Client: Which surface does this minibinder cover on its target, a serine/threonine protein kinase from Mycobacterium sp. NAZ190054, or possibly one domain of it?

Target: MGMLSGGHDSSNCEPVTPPEGGAVATVDCTQAITPGGPAFTRYSLFGDKATLDAAFEQAVRVNSELLECPGSGVESPSTWHYTETPDQVAGQIACGTYNDNADVVWTHDENLVLADAQGADLEELHNWWLEFG

Starting binder: SRELFEFYKRLIENAAKNGGEEAYFIAARSFEAEFPEDYEGYNSEEVREFRREVRRKLEEYAEEERREPRRKKQ

Predicted complex (target, then binder):
């Protein structure tokens, strides 16, 4: 069901050739099938952390507006972790808007993956990310 | 081309070792787009064997995902 985020797999995700700049491989996904999921998400794989971080910064820079991720109490961008390992930062996250859509962009630092998802409502999209992202 | 096949093979193998399911999926889907089932280029038999290995691993990851609940994030 979810070889990427929950709701994204080979049935609704296709490779992008050539990959986005800086990435070694890129996949675009249509509507995630899990509740509250994004209408469009781009996943990119990078060769190292420095290149991943640069790509995250660029993705944040192109957002029209940055917003606090709902319920977080912190400005975007910030870090995230799994609940079970609060002392291990797992990646970065930023919430905002892009082309009038809600946008959540994040990294899985250990996997060297950047994801950028868009949907109609930021709270719904961020709640989806917390559970399925 | 041989260089492109070797690039994807190393990328996929590294993903299996270090990057996990997400990295593996992204690399594998890109590999399959460049080297489809009807590929007739250099080392086509080796390419088909690796495609089969990749498909088997993707199925293995899909099965693991169904068995394990997703970890909660903050």
């Amino acid at each position: 069901m979810g070889m990427l985020s929950g709701g994204h797999d080979s049935s609704n995700c296709e490779p992008v050739t050539p990959p986005e700049g800086g990435a070694v491989a890129t996949v675009d996904c249509t509507q995630a099938i899990t509740p509250g999921g994004p209408a469009f998400t781009r996943y990119s794989l990078f060769g190292d952390k420095a290149t991943l971080d640069a790509a995250f910064e660029q993705a944040v820079r192109v957002n029209s507006e940055l917003l606090e991720c709902p319920g977080s109490g912190v400005e975007s961008p910030s870090t995230w972790h799994y609940t079970e390992t609060p002392d291990q930062v797992a990646g970065q996250i930023a919430c905002g808007t892009y082309n009038d859509n809600a946008d959540v962009v994040w990294t899985h630092d250990e996997n060297l993956v950047l994801a950028d998802a868009q949907g109609a409502d930021l709270e719904e999209l961020h709640n989806w990310w917390l559970e399925f992202g | 081309s041989r260089e492109l096949f070797e690039f994807y093979k190393r990328l996929i193998e590294n993903a299996a070792k270090n990057g996990g399911e997400e990295a593996y999926f992204i690399a594998a889907r890109s590999f399959e787009a460049e080297f489809p089932e009807d590929y007739e280029g250099y080392n086509s038999e080796e390419v088909r064997e690796f495609r089969r290995e990749v498909r088997r691993k993707l199925e293995e990851y899909a099965e693991e995902e169904r068995r394990e609940p997703r970890r909660k994030k903050q």

Consultant: The binder's second helix lies across a largely hydrophobic sheet, including the target's Val27, Tyr43, Leu45 and Val113, and the neighbouring N-terminal loop. Its basic tail reaches the target's Trp80 to Glu84 and C-terminal end. All structures and outcomes here are computed, not measured.

Client: What about R70K with K73R, in the binder's tail? Arg70 hydrogen-bonds to the backbone of target Gly2 and Leu4. Lys73 fills a target pocket formed by Trp80, Tyr82, Trp129, Leu130 and Gly133.

Consultant: This variant is predicted to bind far worse. Arg73 keeps the pocket, while Lys70 only grazes the target. The lost hydrogen bonds may matter, but neither replacement is isolated.

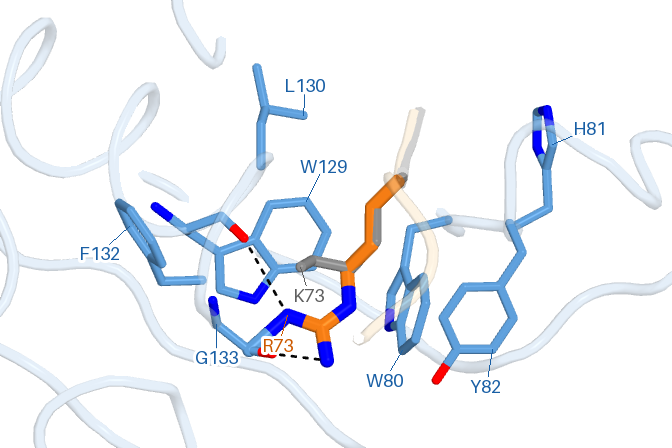
K73R near target Trp80, Tyr82 and Trp129, with the old side chain gray, the new orange and target residues blue. Each close-up shows one of several predicted models, with close polar atoms joined by dashes; a bond that most other predictions lack is treated as absent in the text.

Client: And L11G with R70F? Leu11, in the first helix, rests on target Val24 and Leu45, while Arg70 holds the N-terminal loop.

Consultant: The predicted effect is strongly negative, with no reliable placement of the binder. Glycine may loosen the helix, and phenylalanine cannot make arginine's side-chain hydrogen bonds.

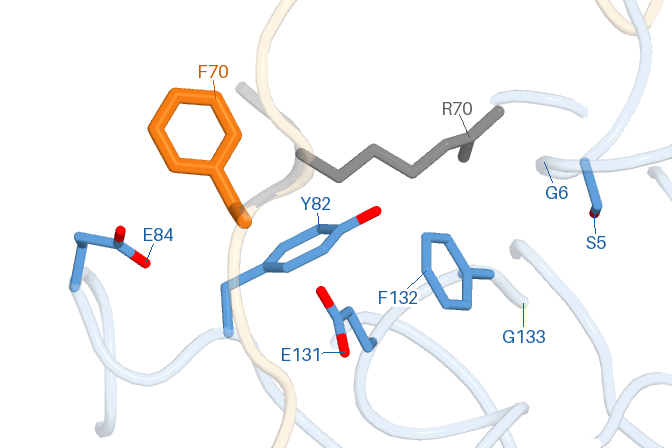
R70F near target Ser5, Tyr82 and Phe132.

Client: How about F7Y with K73I? First-helix Phe7 touches target Val24, and Lys73 occupies the pocket.

Consultant: Binding is much less likely, by the model. No dependable complex emerges, so contacts cannot tell us which replacement is responsible.

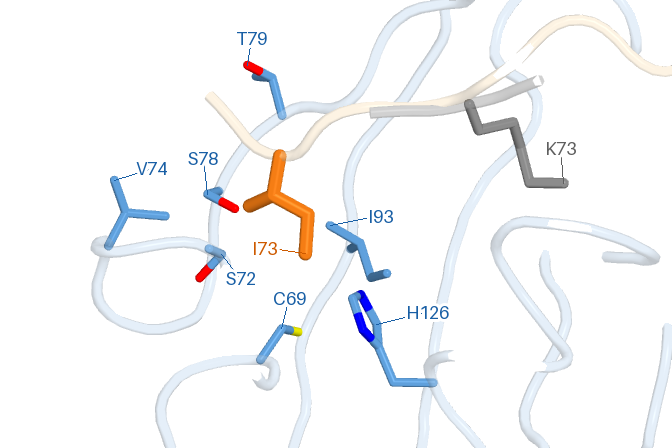
K73I, laid onto the earlier design's pose, near target Cys69, Ile93 and His126.

Client: Suppose we combine K72H and K73E? Lys72's backbone pairs with target Thr83, next to the pocket-bound Lys73.

Consultant: That is expected to reduce affinity sharply. The tail slips by one residue: His72 enters the pocket, Glu73 moves to target His81 and Thr83, and Arg70 loses its bonds to the N-terminal loop. Histidine may suit the pocket less than lysine, whose long chain can lie against aromatic rings.

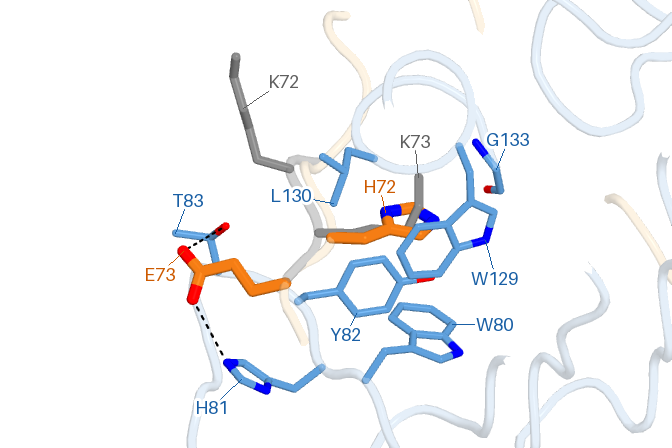
K72H and K73E near target Trp80, His81, Thr83 and Trp129.

Client: What does Y61F do? Tyr61, in the third helix, has no lasting target contact.

Consultant: It is predicted to bind worse. Phe61 makes no steady contact either, and binder Glu65 leaves target Gly2. Any role for the hydroxyl is probably indirect.

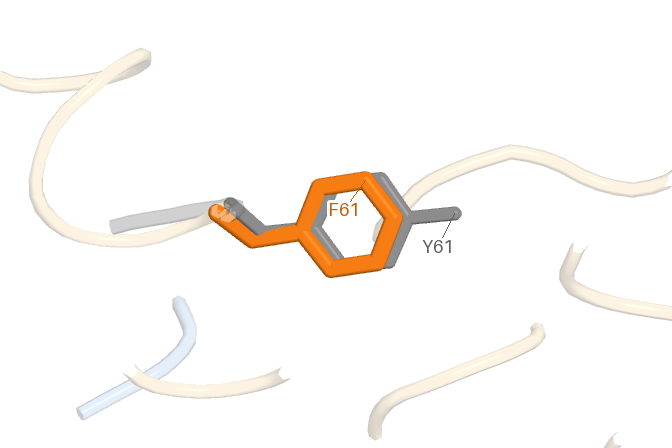
Y61F, with no target residue close enough to draw.

Client: Take E22D with R29M, in the second helix. Glu22 hydrogen-bonds to target His108 and Asn111. Arg29 bonds to the backbone of target Cys13 and forms a salt bridge with Glu14.

Consultant: The pair is expected to enhance affinity, and this variant becomes the running best. Asp22 keeps the Asn111 bond, and binder Gly20 adds another through its backbone. Met29 lies against target Cys13, Glu14 and Val27. The shorter acid may draw the helix tip closer, and methionine may suit the hydrophobic surface, but their contributions cannot be separated.

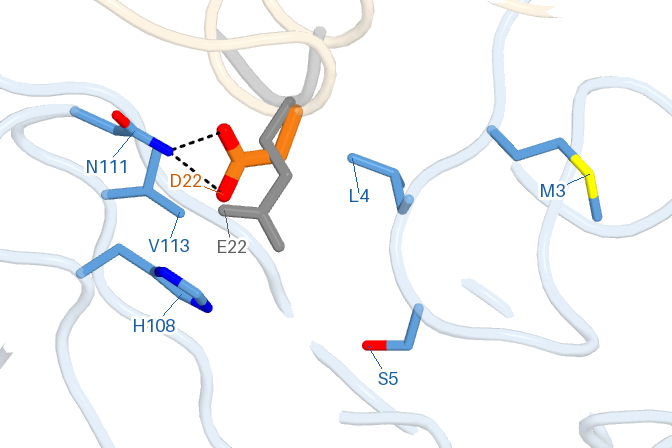
E22D near target His108, Asn111 and Val113.

Client: Building on that, what about A27F with K73M? Second-helix Ala27 just brushes target Leu45, and Lys73 is in the pocket.

Consultant: This variant is far less likely to bind, by the model, and has no trustworthy pose. Phenylalanine might crowd the helix against the sheet, though methionine could also contribute.

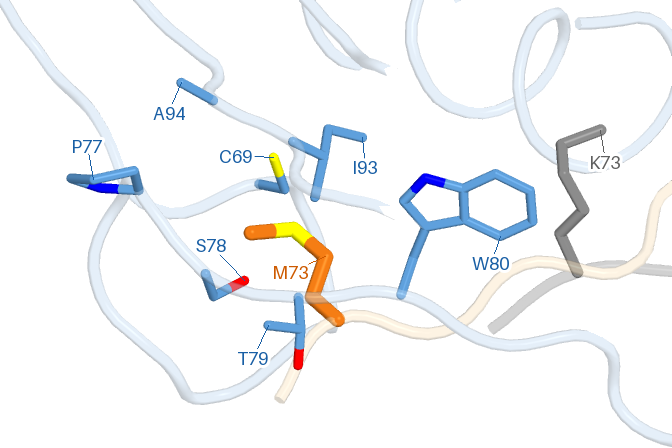
K73M, laid onto the earlier design's pose, near target Cys69, Trp80 and Ile93.

Client: And R71F? Tail residue Arg71 touches target Tyr82 and forms a salt bridge with Glu84.

Consultant: The predicted effect is negative. Phe71 touches both residues but has no charge, plausibly a poorer match for this acidic spot.

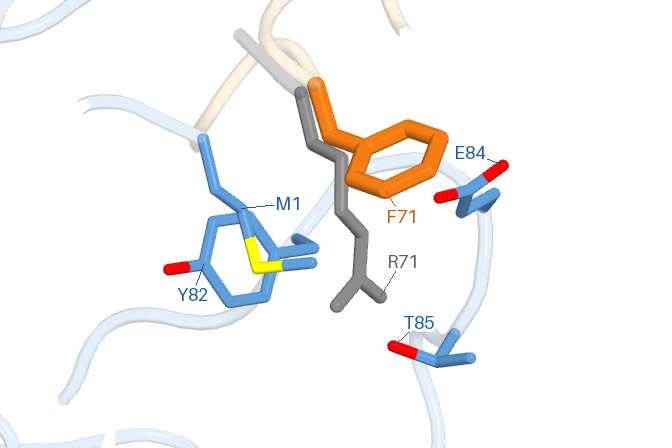
R71F near target Tyr82 and Glu84.

Client: What happens with L58H? Leu58, in the third helix, scarcely reaches target Met1.

Consultant: Affinity is expected to fall. His58 meets target Met3, and binder Asp22 gains a bond to His108. Those gains don't explain the result; leucine may support the binder's fold better.

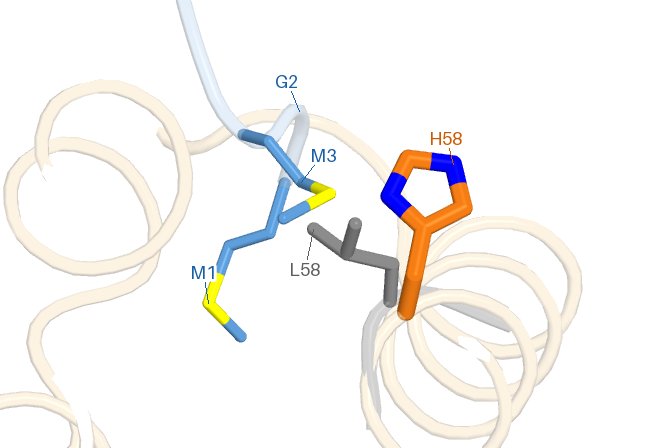
L58H near target Met1, Gly2 and Met3.

Client: Consider F25L with K73E. Second-helix Phe25 lies on target Leu4, Asp9 and Ser10, while Lys73 holds the pocket.

Consultant: Predicted binding is about the same. Leu25 covers target Met3, Leu4 and Asp9, and Glu73 moves to His81 and Thr83. Binder Arg70 trades its Leu4 bond for a salt bridge with Glu84, perhaps compensating. This also points to K72H as a likely culprit in the earlier pairing with K73E.

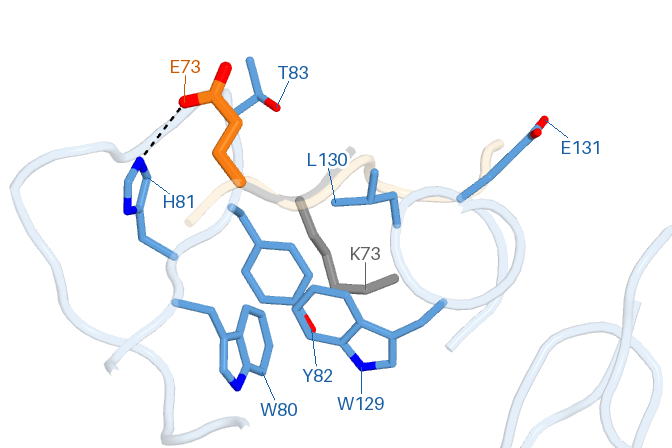
K73E near target Trp80, His81 and Thr83.

Client: What about K73A alone, removing most of the side chain that sits against target Trp80 and Trp129?

Consultant: The predicted effect is neutral. Ala73 pairs its backbone with target His81, and Arg71 does likewise with Thr83. The tail seems able to shift, making Lys73 dispensable.

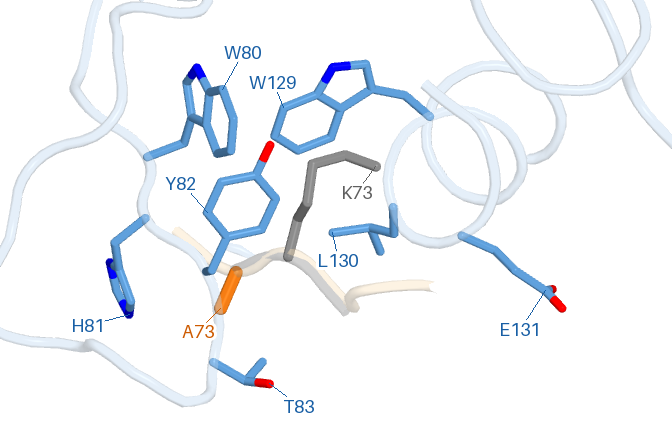
K73A near target Trp80, His81 and Thr83.

Client: How does L11E with R71K fare? Leu11 touches target Val24 and Leu45, and Arg71 pairs with Glu84.

Consultant: Affinity is expected to stay roughly level. Glu11 keeps Val24, Lys71 bonds to Thr83 through its backbone, and binder Arg70 takes over the salt bridge. Neighbouring basic residues can apparently stand in for each other.

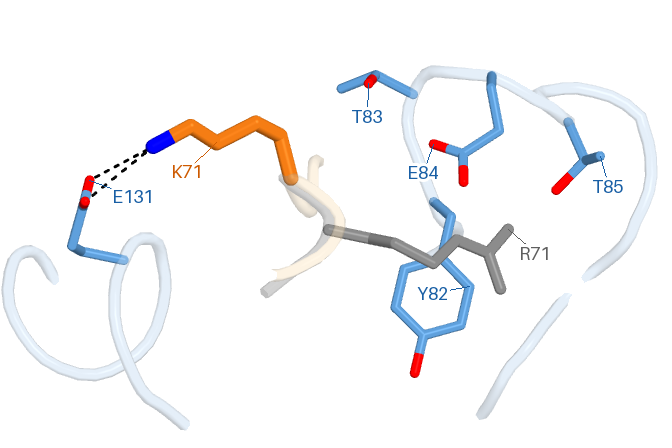
R71K near target Tyr82, Thr83 and Glu84.

Client: And E21F? Glu21, at the start of the second helix, touches target Met3.

Consultant: It is predicted to bind much worse. Phe21 contacts target Gly2 and Met3, but binder Gly20 and Asp22 both lose their bonds to Asn111. The ring probably displaces the helix tip.

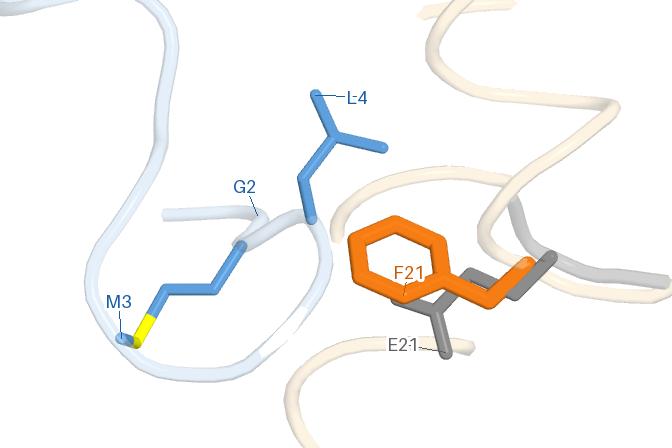
E21F near target Gly2, Met3 and Leu4.

Client: What if A27E accompanies R71K? Ala27 sits at the edge of target Leu45, and Arg71 bridges to Glu84.

Consultant: The predicted effect is heavily negative, and the binder finds no convincing position. Since R71K is tolerated alongside L11E, suspicion falls on A27E. Position 27 may lack room for larger side chains.

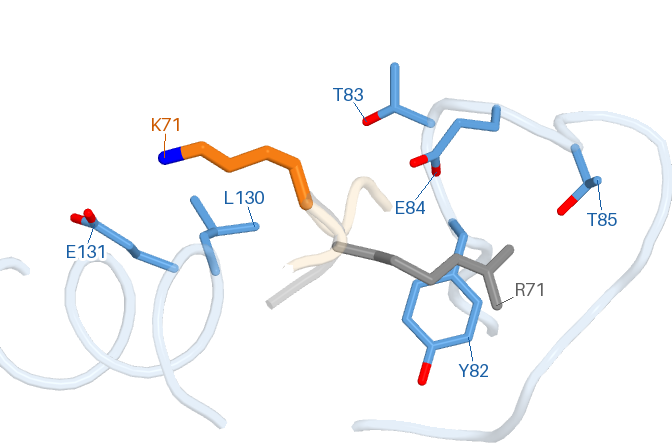
R71K near target Tyr82, Thr83 and Glu84.

Client: How about L58Y, where leucine makes only glancing contact with target Met1?

Consultant: Binding is less likely, by the model. Tyr58 hydrogen-bonds to the backbone of target Gly2, Met3 and Leu4, but binder Ile26 and Arg70 lose their hold on Leu4. As with histidine, a polar ring here may disturb more than it adds.

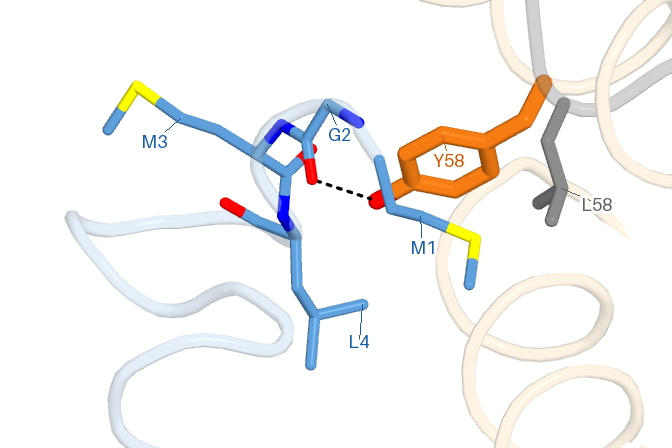
L58Y near target Met1, Gly2, Met3 and Leu4.

Client: What does Q74I do? The binder's terminal Gln74 hydrogen-bonds to target His81 and touches Thr83.

Consultant: Predicted binding hardly changes. Ile74 only skims target Trp80 and His81, suggesting that the lost bonds contribute little.

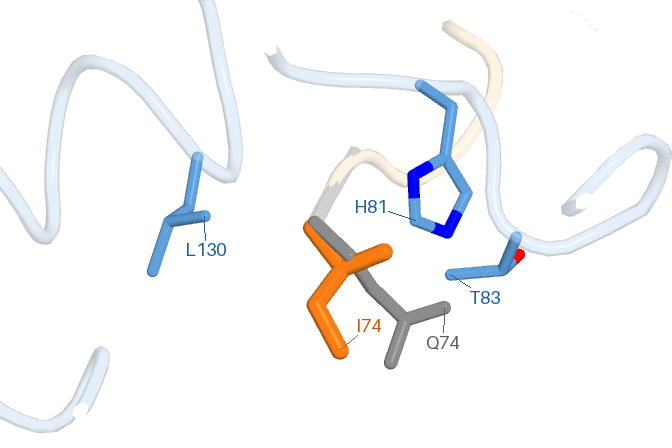
Q74I near target His81, Thr83 and Leu130.

Client: And K73Q, replacing the lysine in the pocket by target Trp80 and Trp129?

Consultant: This variant is more likely to bind, by the model, and becomes the running best. Gln73 pairs its backbone with target His81 and touches Thr83, Arg71 bonds to Thr83, and Lys72 fills the pocket. Neutral, polar glutamine may suit this shifted arrangement, though alanine and glutamate make similar contacts, so its advantage isn't fully explained.

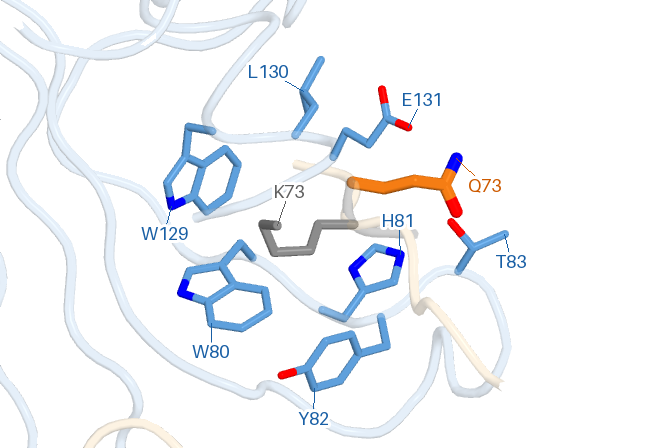
K73Q near target Trp80, His81 and Thr83.

Client: Which design is best overall?

Consultant: The one carrying E22D, R29M and K73Q. It has a confidently modelled interface and is predicted to bind better than the start.

Final binder: SRELFEFYKRLIENAAKNGGEDAYFIAAMSFEAEFPEDYEGYNSEEVREFRREVRRKLEEYAEEERREPRRKQQ

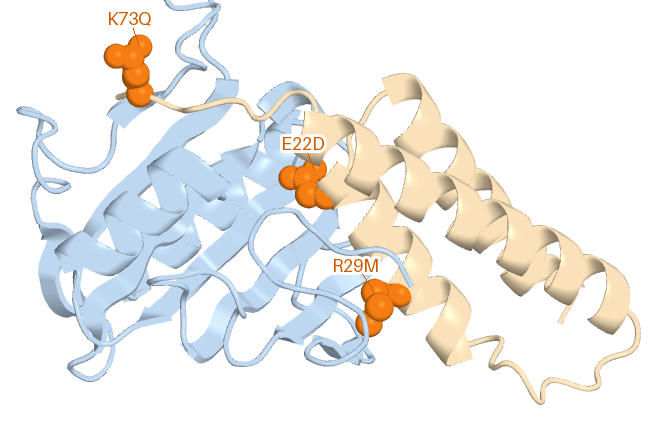
The final complex, with the target pale blue, the binder pale orange and the changed side chains as orange spheres.

Client: So what does this target want from a binder?

Consultant: The predictions favor hydrophobic side chains at binder positions 25, 26 and 29, covering the target's sheet and N-terminal loop, with Gly20 and Asp22 bonding to target Asn111. Asp22 and Met29 are supported only as a pair, and Ile26 only by its contacts. In the tail, they favor a lysine in the target's Trp80 and Trp129 pocket, backbone pairing with His81 and Thr83, basic residues at binder positions 70 and 71, and glutamine at 73. Positions 11 and 74 appear more forgiving.

They disfavor phenylalanine at 21 or 71, polar rings at 58, removing the Tyr61 hydroxyl and, less certainly, enlarging Ala27 or putting histidine at 72.